# Design review: a nanobody against a phage integrase SAM-like domain

The starting design is a 114-residue nanobody that sits on a largely helical face of its target, a phage integrase SAM-like domain-containing protein from Bacillaceae. Every structure and binding outcome here is computed, and none has been measured.

Target sequence: MQLEETIEEYFYHCMDKGFTPKIMKNKRQEIKQIKEFLQEKRGIRELESISVHDLKAYIRLKQKSGLKLEGIVSMWKIIAAFFSWCEKKEYIKENIAKKWKHQRRLIRF

Starting nanobody: QVQLQESGGGLVQAGGSLRLSCAASGSIFSLYLMGWYRQAPGKQREFVAISSGERTSYAGSVKGRFTISRDNAKNTVYLQMNSLEPEDTAVYYCNVISVSAEYWGQGTQVTVSA

Computed backbone of the complex, before any changes:
Amino acid sequence: MQLEETIEEYFYHCMDKGFTPKIMKNKRQEIKQIKEFLQEKRGIRELESISVHDLKAYIRLKQKSGLKLEGIVSMWKIIAAFFSWCEKKEYIKENIAKKWKHQRRLIRF
Amino acid sequence: QVQLQESGGGLVQAGGSLRLSCAASGSIFSLYLMGWYRQAPGKQREFVAISSGERTSYAGSVKGRFTISRDNAKNTVYLQMNSLEPEDTAVYYCNVISVSAEYWGQGTQVTVSA
């Protein structure tokens, strides 16, 4: 299942739910960044190829780039919502964003 | 780079019709989400209609009156607006969105008089 096509289907779902353009812009910007990371730095173009290790690597990259804790929490909520939707659609068997307990400990509220 | 050019706005009496067009310059639209938003004075921009190429969806306030359509050969999306009401008065914006980019048109004014 192609990652880019799955993301566009998710955007249709979000727009159909009535999210404002500002909310949609934030979702698109954050999801675009992780998509580019997965494709360009990890060689991943299919949804099923994404592992917990890839998500951990992305979080660490954003932390090292100087993104503040509040920004990392906001970013992760957006990313986790996408994977939760993928799980509900049965495109993946498990929400890999929820399985990484070390990321939860790094992202404290 | 994609540029969006809207047309077809104007002044119309209640009960009338208008057809908005949005022509895109640039890349292929076959996989992009294309839609329409509107903004009345003093209000937030709100969803009107969206097309994924396979599916269409509408805001509840315009269902049955508005129809979105696409002509991929012309890179153009249309909004047919029938049975117009004064509450439809707004600037209407064409929107094209993909994972990689988001584009907005300049907006076209639709004014519906009583």

Numbering runs sequentially along each chain, without an antibody scheme. The binder's Leu33 in CDR1 lies against the target's Phe11 and Tyr12, while CDR2 covers Tyr12, Met15 and Asp16. In CDR3, Ile97, Val99, Ser100 and Glu102 reach the target around Phe11 and Arg28, and framework residues meet its Pro21. Each round starts from the template, meaning the best design so far.

## 1. Tyr32 to Lys

Carrying Tyr32 to Lys in CDR1, the binder is predicted to bind far better than the starting template. Both side chains only graze the target's Glu8. A positive charge may suit this acidic stretch, but the contacts do not explain so large a gain. Lys32 is carried forward.

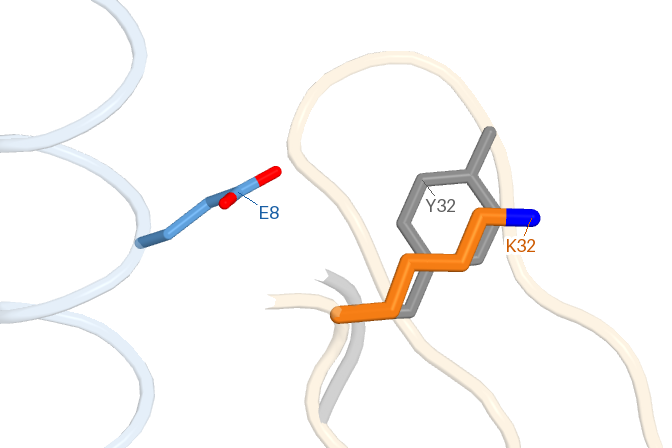
Tyr32 to Lys near the target's Glu8, with the old side chain gray, the new one orange and target residues blue. Throughout, dashed lines are the polar contacts of just the one model drawn; the text counts only contacts that most of the models share.

## 2. Ser52 to Arg

The Ser52 to Arg swap in CDR2 is neutral for predicted affinity. Serine rests against the target's Tyr12. Arginine keeps that contact and adds salt bridges to Glu5, Glu8 and Glu9, but the binder's Ile97 loses the target's Arg28, which may offset them. The template stands.

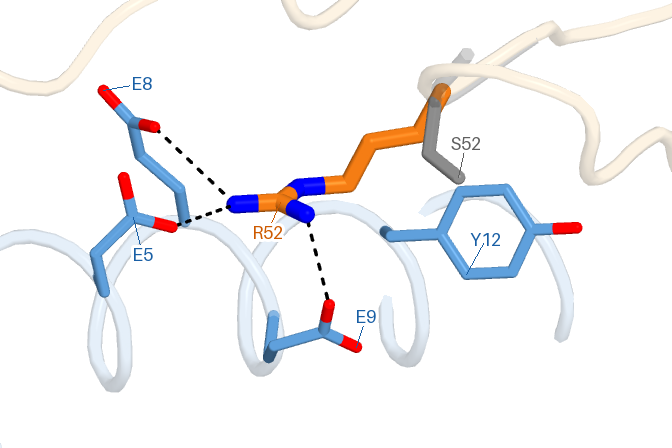
Ser52 to Arg with the target's Glu5, Glu8, Glu9 and Tyr12.

## 3. Leu33 to Tyr and Val99 to Leu

After Leu33 to Tyr and Val99 to Leu, the binder is expected to hold on far more loosely than the template. Leu33 normally meets the target's Phe11 and Tyr12, and Val99 nestles among its Glu4, Ile7, Phe11, Lys32 and Lys35. The variant has no reliable pose. Either larger side chain could crowd its site, and both are dropped.

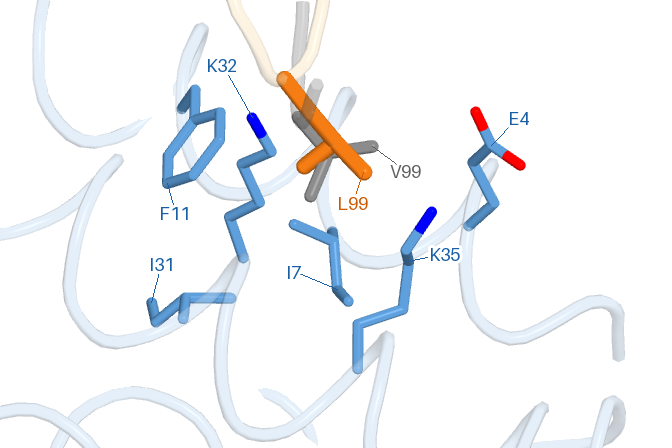
Val99 to Leu among the target's Glu4, Ile7, Phe11, Ile31, Lys32 and Lys35.

## 4. Leu31 to Phe and Leu33 to Gly

The variant with Leu31 to Phe and Leu33 to Gly is predicted to be a far weaker binder than the template, with no settled pose. Leu31 has no lasting target contact, whereas glycine at 33 removes the side chain covering the target's Phe11 and Tyr12. That loss is a plausible cause, though it is not isolated. Neither swap stays.

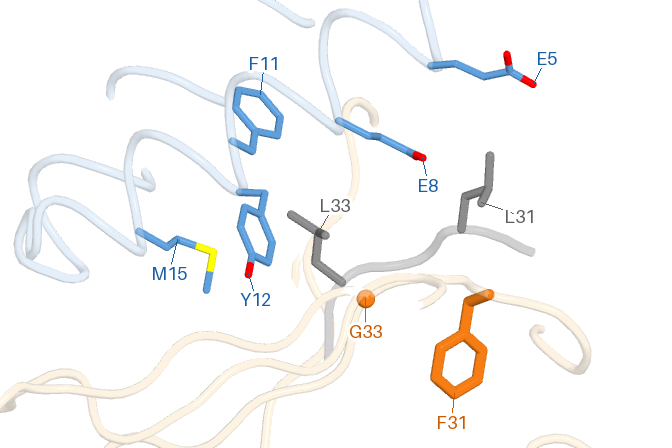
Leu31 to Phe and Leu33 to Gly, laid onto the earlier pose near the target's Glu8, Phe11 and Tyr12.

## 5. Val99 to Gln

With Val99 to Gln, the binder is severely impaired in predicted binding and finds no dependable pose. Valine fits against the target's Ile7 and Phe11, bordered by Glu4, Lys32 and Lys35. Glutamine is longer and polar, so the site probably prefers a compact hydrophobic group despite its charged rim. Valine remains.

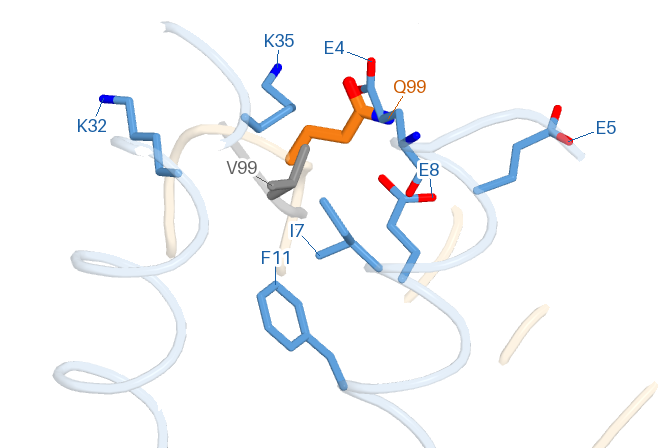
Val99 to Gln, laid onto the earlier pose near the target's Ile7, Phe11, Lys32 and Lys35.

## 6. Leu33 to Gly and Thr56 to Asp

Swapping Leu33 to Gly and Thr56 to Asp sharply reduces predicted affinity, leaving the pose unresolved. Glycine again strips the cover from the target's Phe11 and Tyr12. The binder's Thr56 makes a backbone hydrogen bond with Tyr12, and aspartate would bring negative charge toward an acidic helix. Either could hurt, and both are discarded.

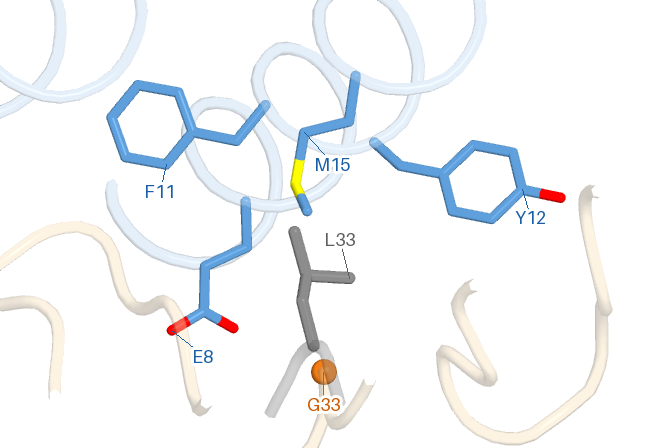
Leu33 to Gly, laid onto the earlier pose near the target's Phe11, Tyr12 and Met15.

## 7. Gly53 to Tyr and Ile97 to Phe

After Gly53 to Tyr and Ile97 to Phe, the binder is modelled as holding on more tightly than the template. Position 53 has no steady target contact either way. Ile97 touches the target's Met15 and Arg28, while phenylalanine also reaches Phe11 and Met24, suggesting a better-filled hydrophobic patch. The swaps are not tested apart, so neither can claim the gain.

Elsewhere, the binder's Ser57 gains hydrogen bonds to the target's Tyr12, and Val99 reaches Ile31. The binder's Tyr37 leaves Met15, and Glu102 loses its salt bridge with Arg28. Both swaps enter the template.

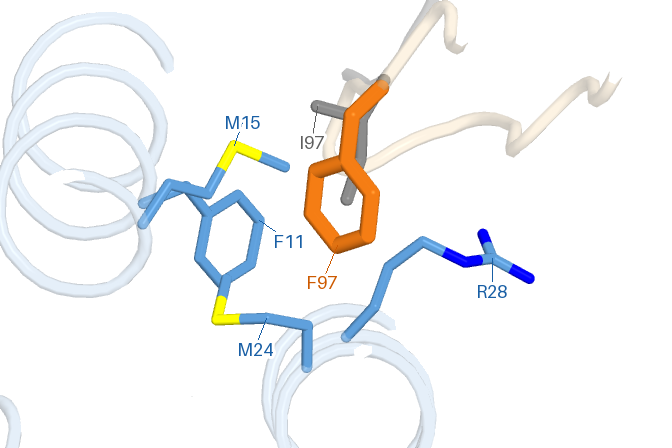
Ile97 to Phe with the target's Phe11, Met15, Met24 and Arg28.

## 8. Phe97 to Trp and Val99 to Glu

Built from the new template, the Phe97 to Trp and Val99 to Glu variant is predicted to bind far more weakly, with no credible pose. Tryptophan may overfill the space by the target's Phe11, Met15 and Met24, while glutamate would press a charge against Ile7 and Ile31. Neither is kept.

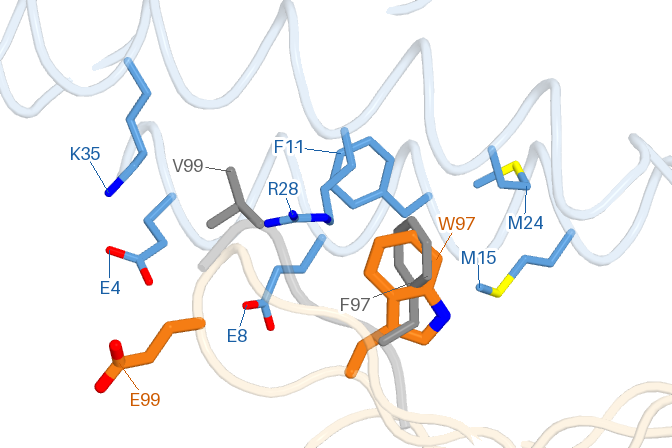
Phe97 to Trp and Val99 to Glu, laid onto the earlier pose near the target's Phe11, Met15, Met24 and Arg28.

## 9. Arg55 to Ala and Ser100 to Thr

Carrying Arg55 to Ala and Ser100 to Thr, the binder fares far worse in predicted binding and lacks a reliable pose. Alanine gives up the long side chain lying on the target's Tyr12. Threonine adds a branch where Ser100 makes a backbone hydrogen bond with the target's Arg28, possibly disturbing the loop. The effects cannot be separated, and the template stands.

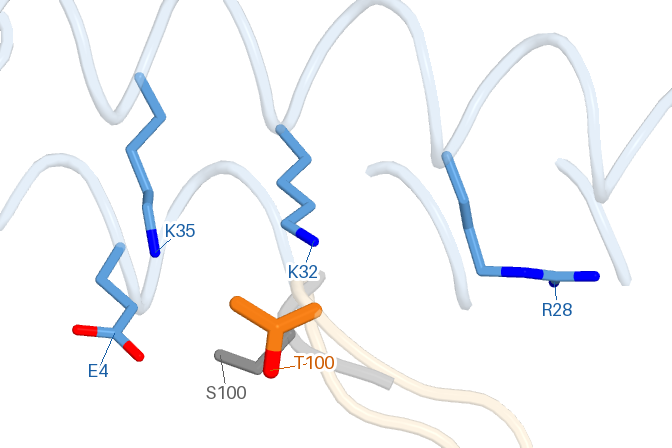
Ser100 to Thr near the target's Glu4, Arg28, Lys32 and Lys35.

## 10. Ile50 to Leu

The Ile50 to Leu swap in CDR2 leaves predicted affinity about the same. Both side chains lie against the target's Tyr12 and Met15, and the binder's Tyr37 regains Met15. Hydrophobic character seems to matter more here than exact shape. Isoleucine stays.

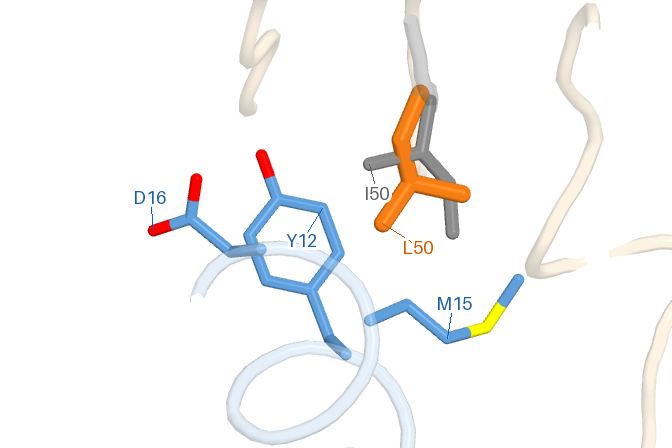
Ile50 to Leu with the target's Tyr12, Met15 and Asp16.

## 11. Ile50 to Val and Arg55 to Gln

After Ile50 to Val and Arg55 to Gln, the binder is expected to hold on about as tightly as the template. Valine keeps the target's Tyr12 and Met15, and glutamine still lies on Tyr12, so that contact apparently needs no charge. The binder's Leu33 gains Met15, while Ser57 trades a hydrogen bond to Tyr12 for packing. Neither swap is adopted.

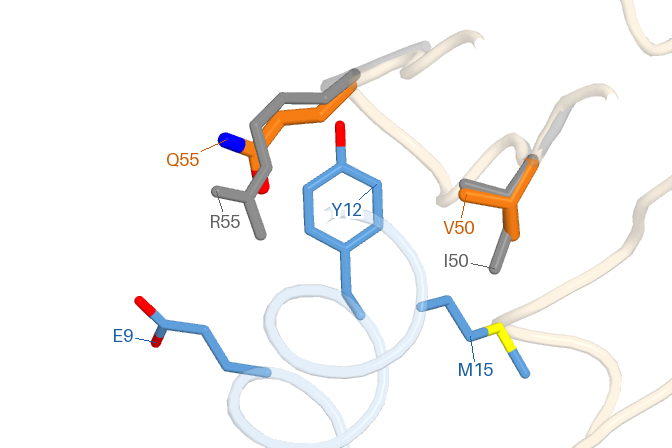
Ile50 to Val and Arg55 to Gln with the target's Glu9, Tyr12 and Met15.

## 12. Leu31 to Ser and Ser52 to Arg

The variant with Leu31 to Ser and Ser52 to Arg is predicted to be a stronger binder than the template. Position 31 stays clear of steady contact. Where Ser52 meets only the target's Tyr12, arginine also lies along Glu8 and forms salt bridges with Glu5 and Glu9. The binder's Tyr53 now hydrogen-bonds to Glu5, Arg55 pairs with Glu9, and Leu33 reaches Glu8.

Arg52 alone is neutral in round 2, so the gain may depend on Ser31 or on the Tyr53 and Phe97 acquired since. Both swaps are carried forward.

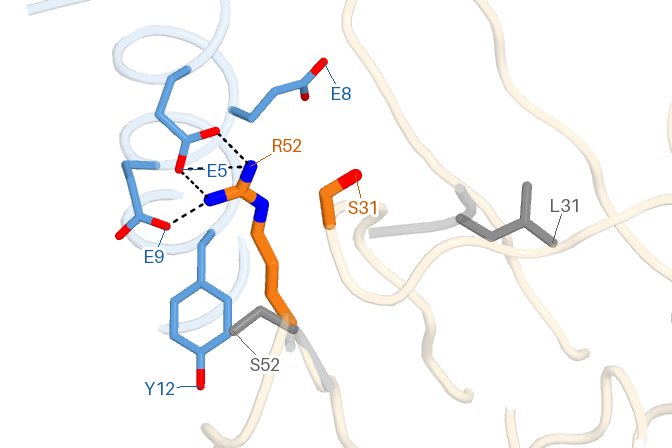
Leu31 to Ser and Ser52 to Arg with the target's Glu5, Glu8, Glu9 and Tyr12.

## 13. Arg52 to Tyr and Glu102 to Pro

With Arg52 to Tyr and Glu102 to Pro, predicted binding is heavily impaired. Tyrosine lies against the target's Glu8, Glu9 and Tyr12 and hydrogen-bonds to the Glu9 backbone, but forfeits the salt bridges. Proline rests on the target's Arg28, which Glu102 only brushes. The binder's Tyr37 and Arg45 lose Pro21, and its Phe47 loses Asp16, suggesting that the framework shifts. Both swaps are dropped.

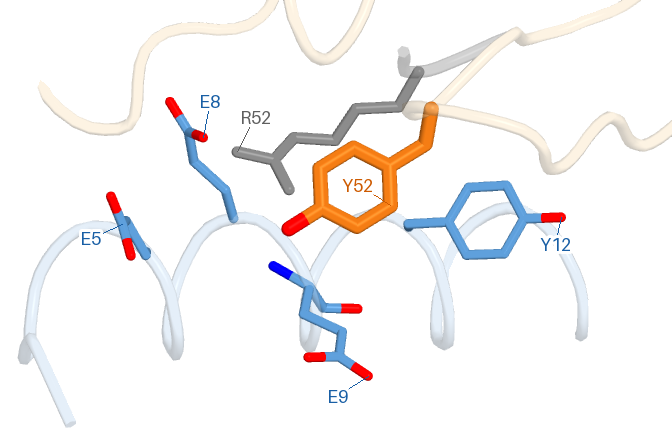
Arg52 to Tyr with the target's Glu5, Glu8, Glu9 and Tyr12.

## 14. Phe97 to Leu and Ser98 to Gly

Swapping Phe97 to Leu and Ser98 to Gly greatly reduces predicted affinity. Leucine keeps the target's Phe11 but loses Met15, Met24 and Arg28. Position 98 skims the target either way, though glycine may loosen CDR3. The binder's Lys32 gains salt bridges to Glu4 and Glu8, while its Arg45, Phe47 and Ser57 lose contacts. The new charge pairs apparently cannot make up the losses, and the template stands.

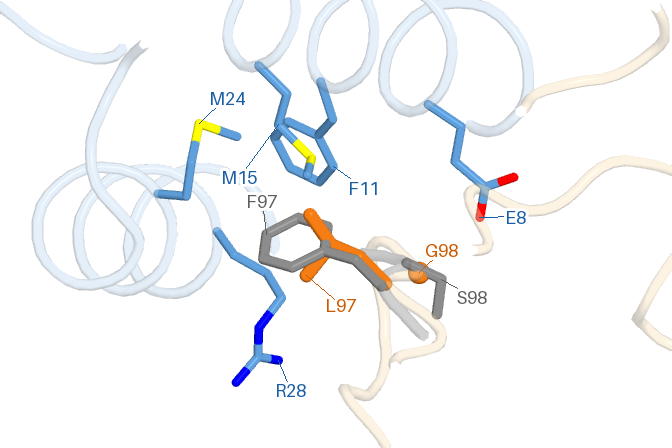
Phe97 to Leu and Ser98 to Gly with the target's Phe11, Met15, Met24 and Arg28.

## 15. Ser98 to Lys and Val99 to Gln

After Ser98 to Lys and Val99 to Gln, the binder is expected to hold on far more loosely, without a settled pose. Ser98 is marginal to the interface, but Val99 sits against the target's Ile7, Phe11 and Ile31. Glutamine alone causes a similar drop in round 5, so it may suffice here. Neither swap stays.

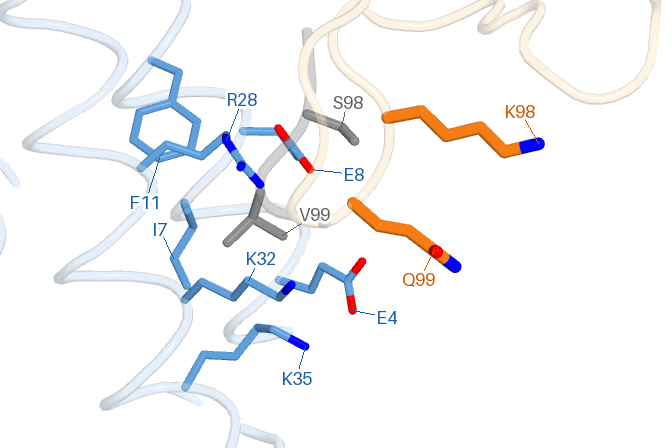
Ser98 to Lys and Val99 to Gln, laid onto the earlier pose near the target's Ile7, Glu8, Phe11 and Arg28.

## 16. Ser98 to Lys and Ser100 to Asp

The Ser98 to Lys and Ser100 to Asp variant is predicted to be a weaker binder than the template. Lys98 only grazes the target's Glu8 and Arg28. Asp100 keeps the backbone hydrogen bond with Arg28 and adds one with the target's Lys32, but forms no salt bridge. The binder's own Lys32 pairs with Glu5 and Glu8, yet its Ser57 loses hydrogen bonds to Tyr12 and Phe47 leaves Asp16. Those losses may outweigh the gains, and neither swap is kept.

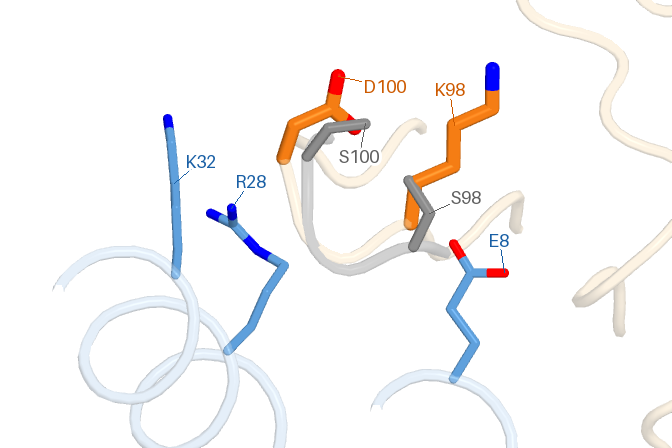
Ser98 to Lys and Ser100 to Asp with the target's Glu8, Arg28 and Lys32.

## 17. Glu102 to Arg

Carrying Glu102 to Arg, the binder is far poorer in predicted binding and has no dependable pose. Glutamate only brushes the target's Lys25 and Arg28, but arginine would put a positive charge beside them, making repulsion a likely explanation. Glutamate remains.

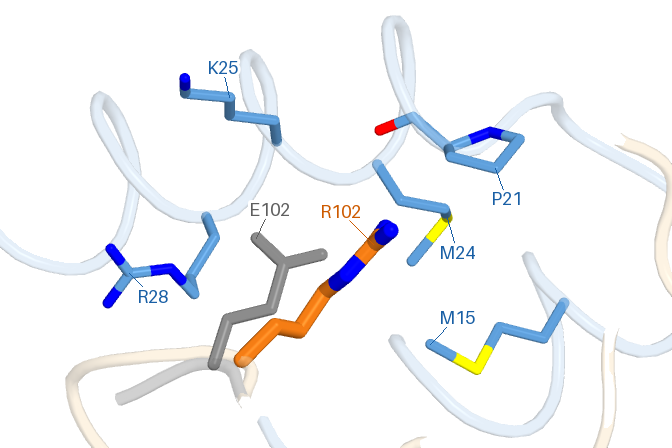
Glu102 to Arg, laid onto the earlier pose near the target's Met24, Lys25 and Arg28.

## The resulting design

The best design is the template from round 12, predicted to bind far better than the start, in a well-defined pose. It carries Leu31 to Ser, Tyr32 to Lys, Ser52 to Arg, Gly53 to Tyr and Ile97 to Phe.

Final nanobody: QVQLQESGGGLVQAGGSLRLSCAASGSIFSSKLMGWYRQAPGKQREFVAISRYERTSYAGSVKGRFTISRDNAKNTVYLQMNSLEPEDTAVYYCNVFSVSAEYWGQGTQVTVSA

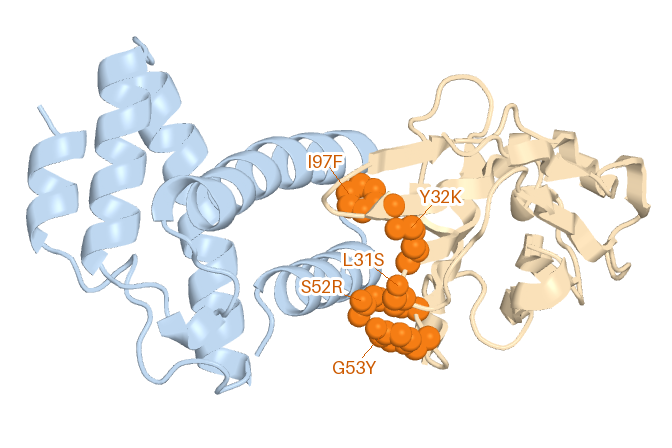
The final complex, with the target pale blue, the binder pale orange and side chains that differ from the start as orange spheres.

## What this target wants

The predictions favor hydrophobic packing at the centre: binder Val99 against the target's Ile7, Phe11 and Ile31, Phe97 across Phe11, Met15 and Met24, and Leu33 on Phe11 and Tyr12. Val99 has the clearest support, since the other two change only in paired swaps. Binder position 50 accepts isoleucine, leucine or valine.

Around this core, they favor positive charge toward the target's Glu5, Glu8 and Glu9. Binder Lys32 helps on its own, while Arg52 appears in an improvement only alongside other changes. The favored pose also keeps binder Thr56 and Ser57 hydrogen-bonded to the target's Tyr12, the Ser100 backbone bonded to Arg28, and the framework against Asp16 and Pro21.

The predictions argue against longer or polar side chains at binder position 99 and arginine at 102, and more tentatively against resizing 33 or 97. Extra salt bridges do not by themselves improve predicted binding when packing is lost elsewhere.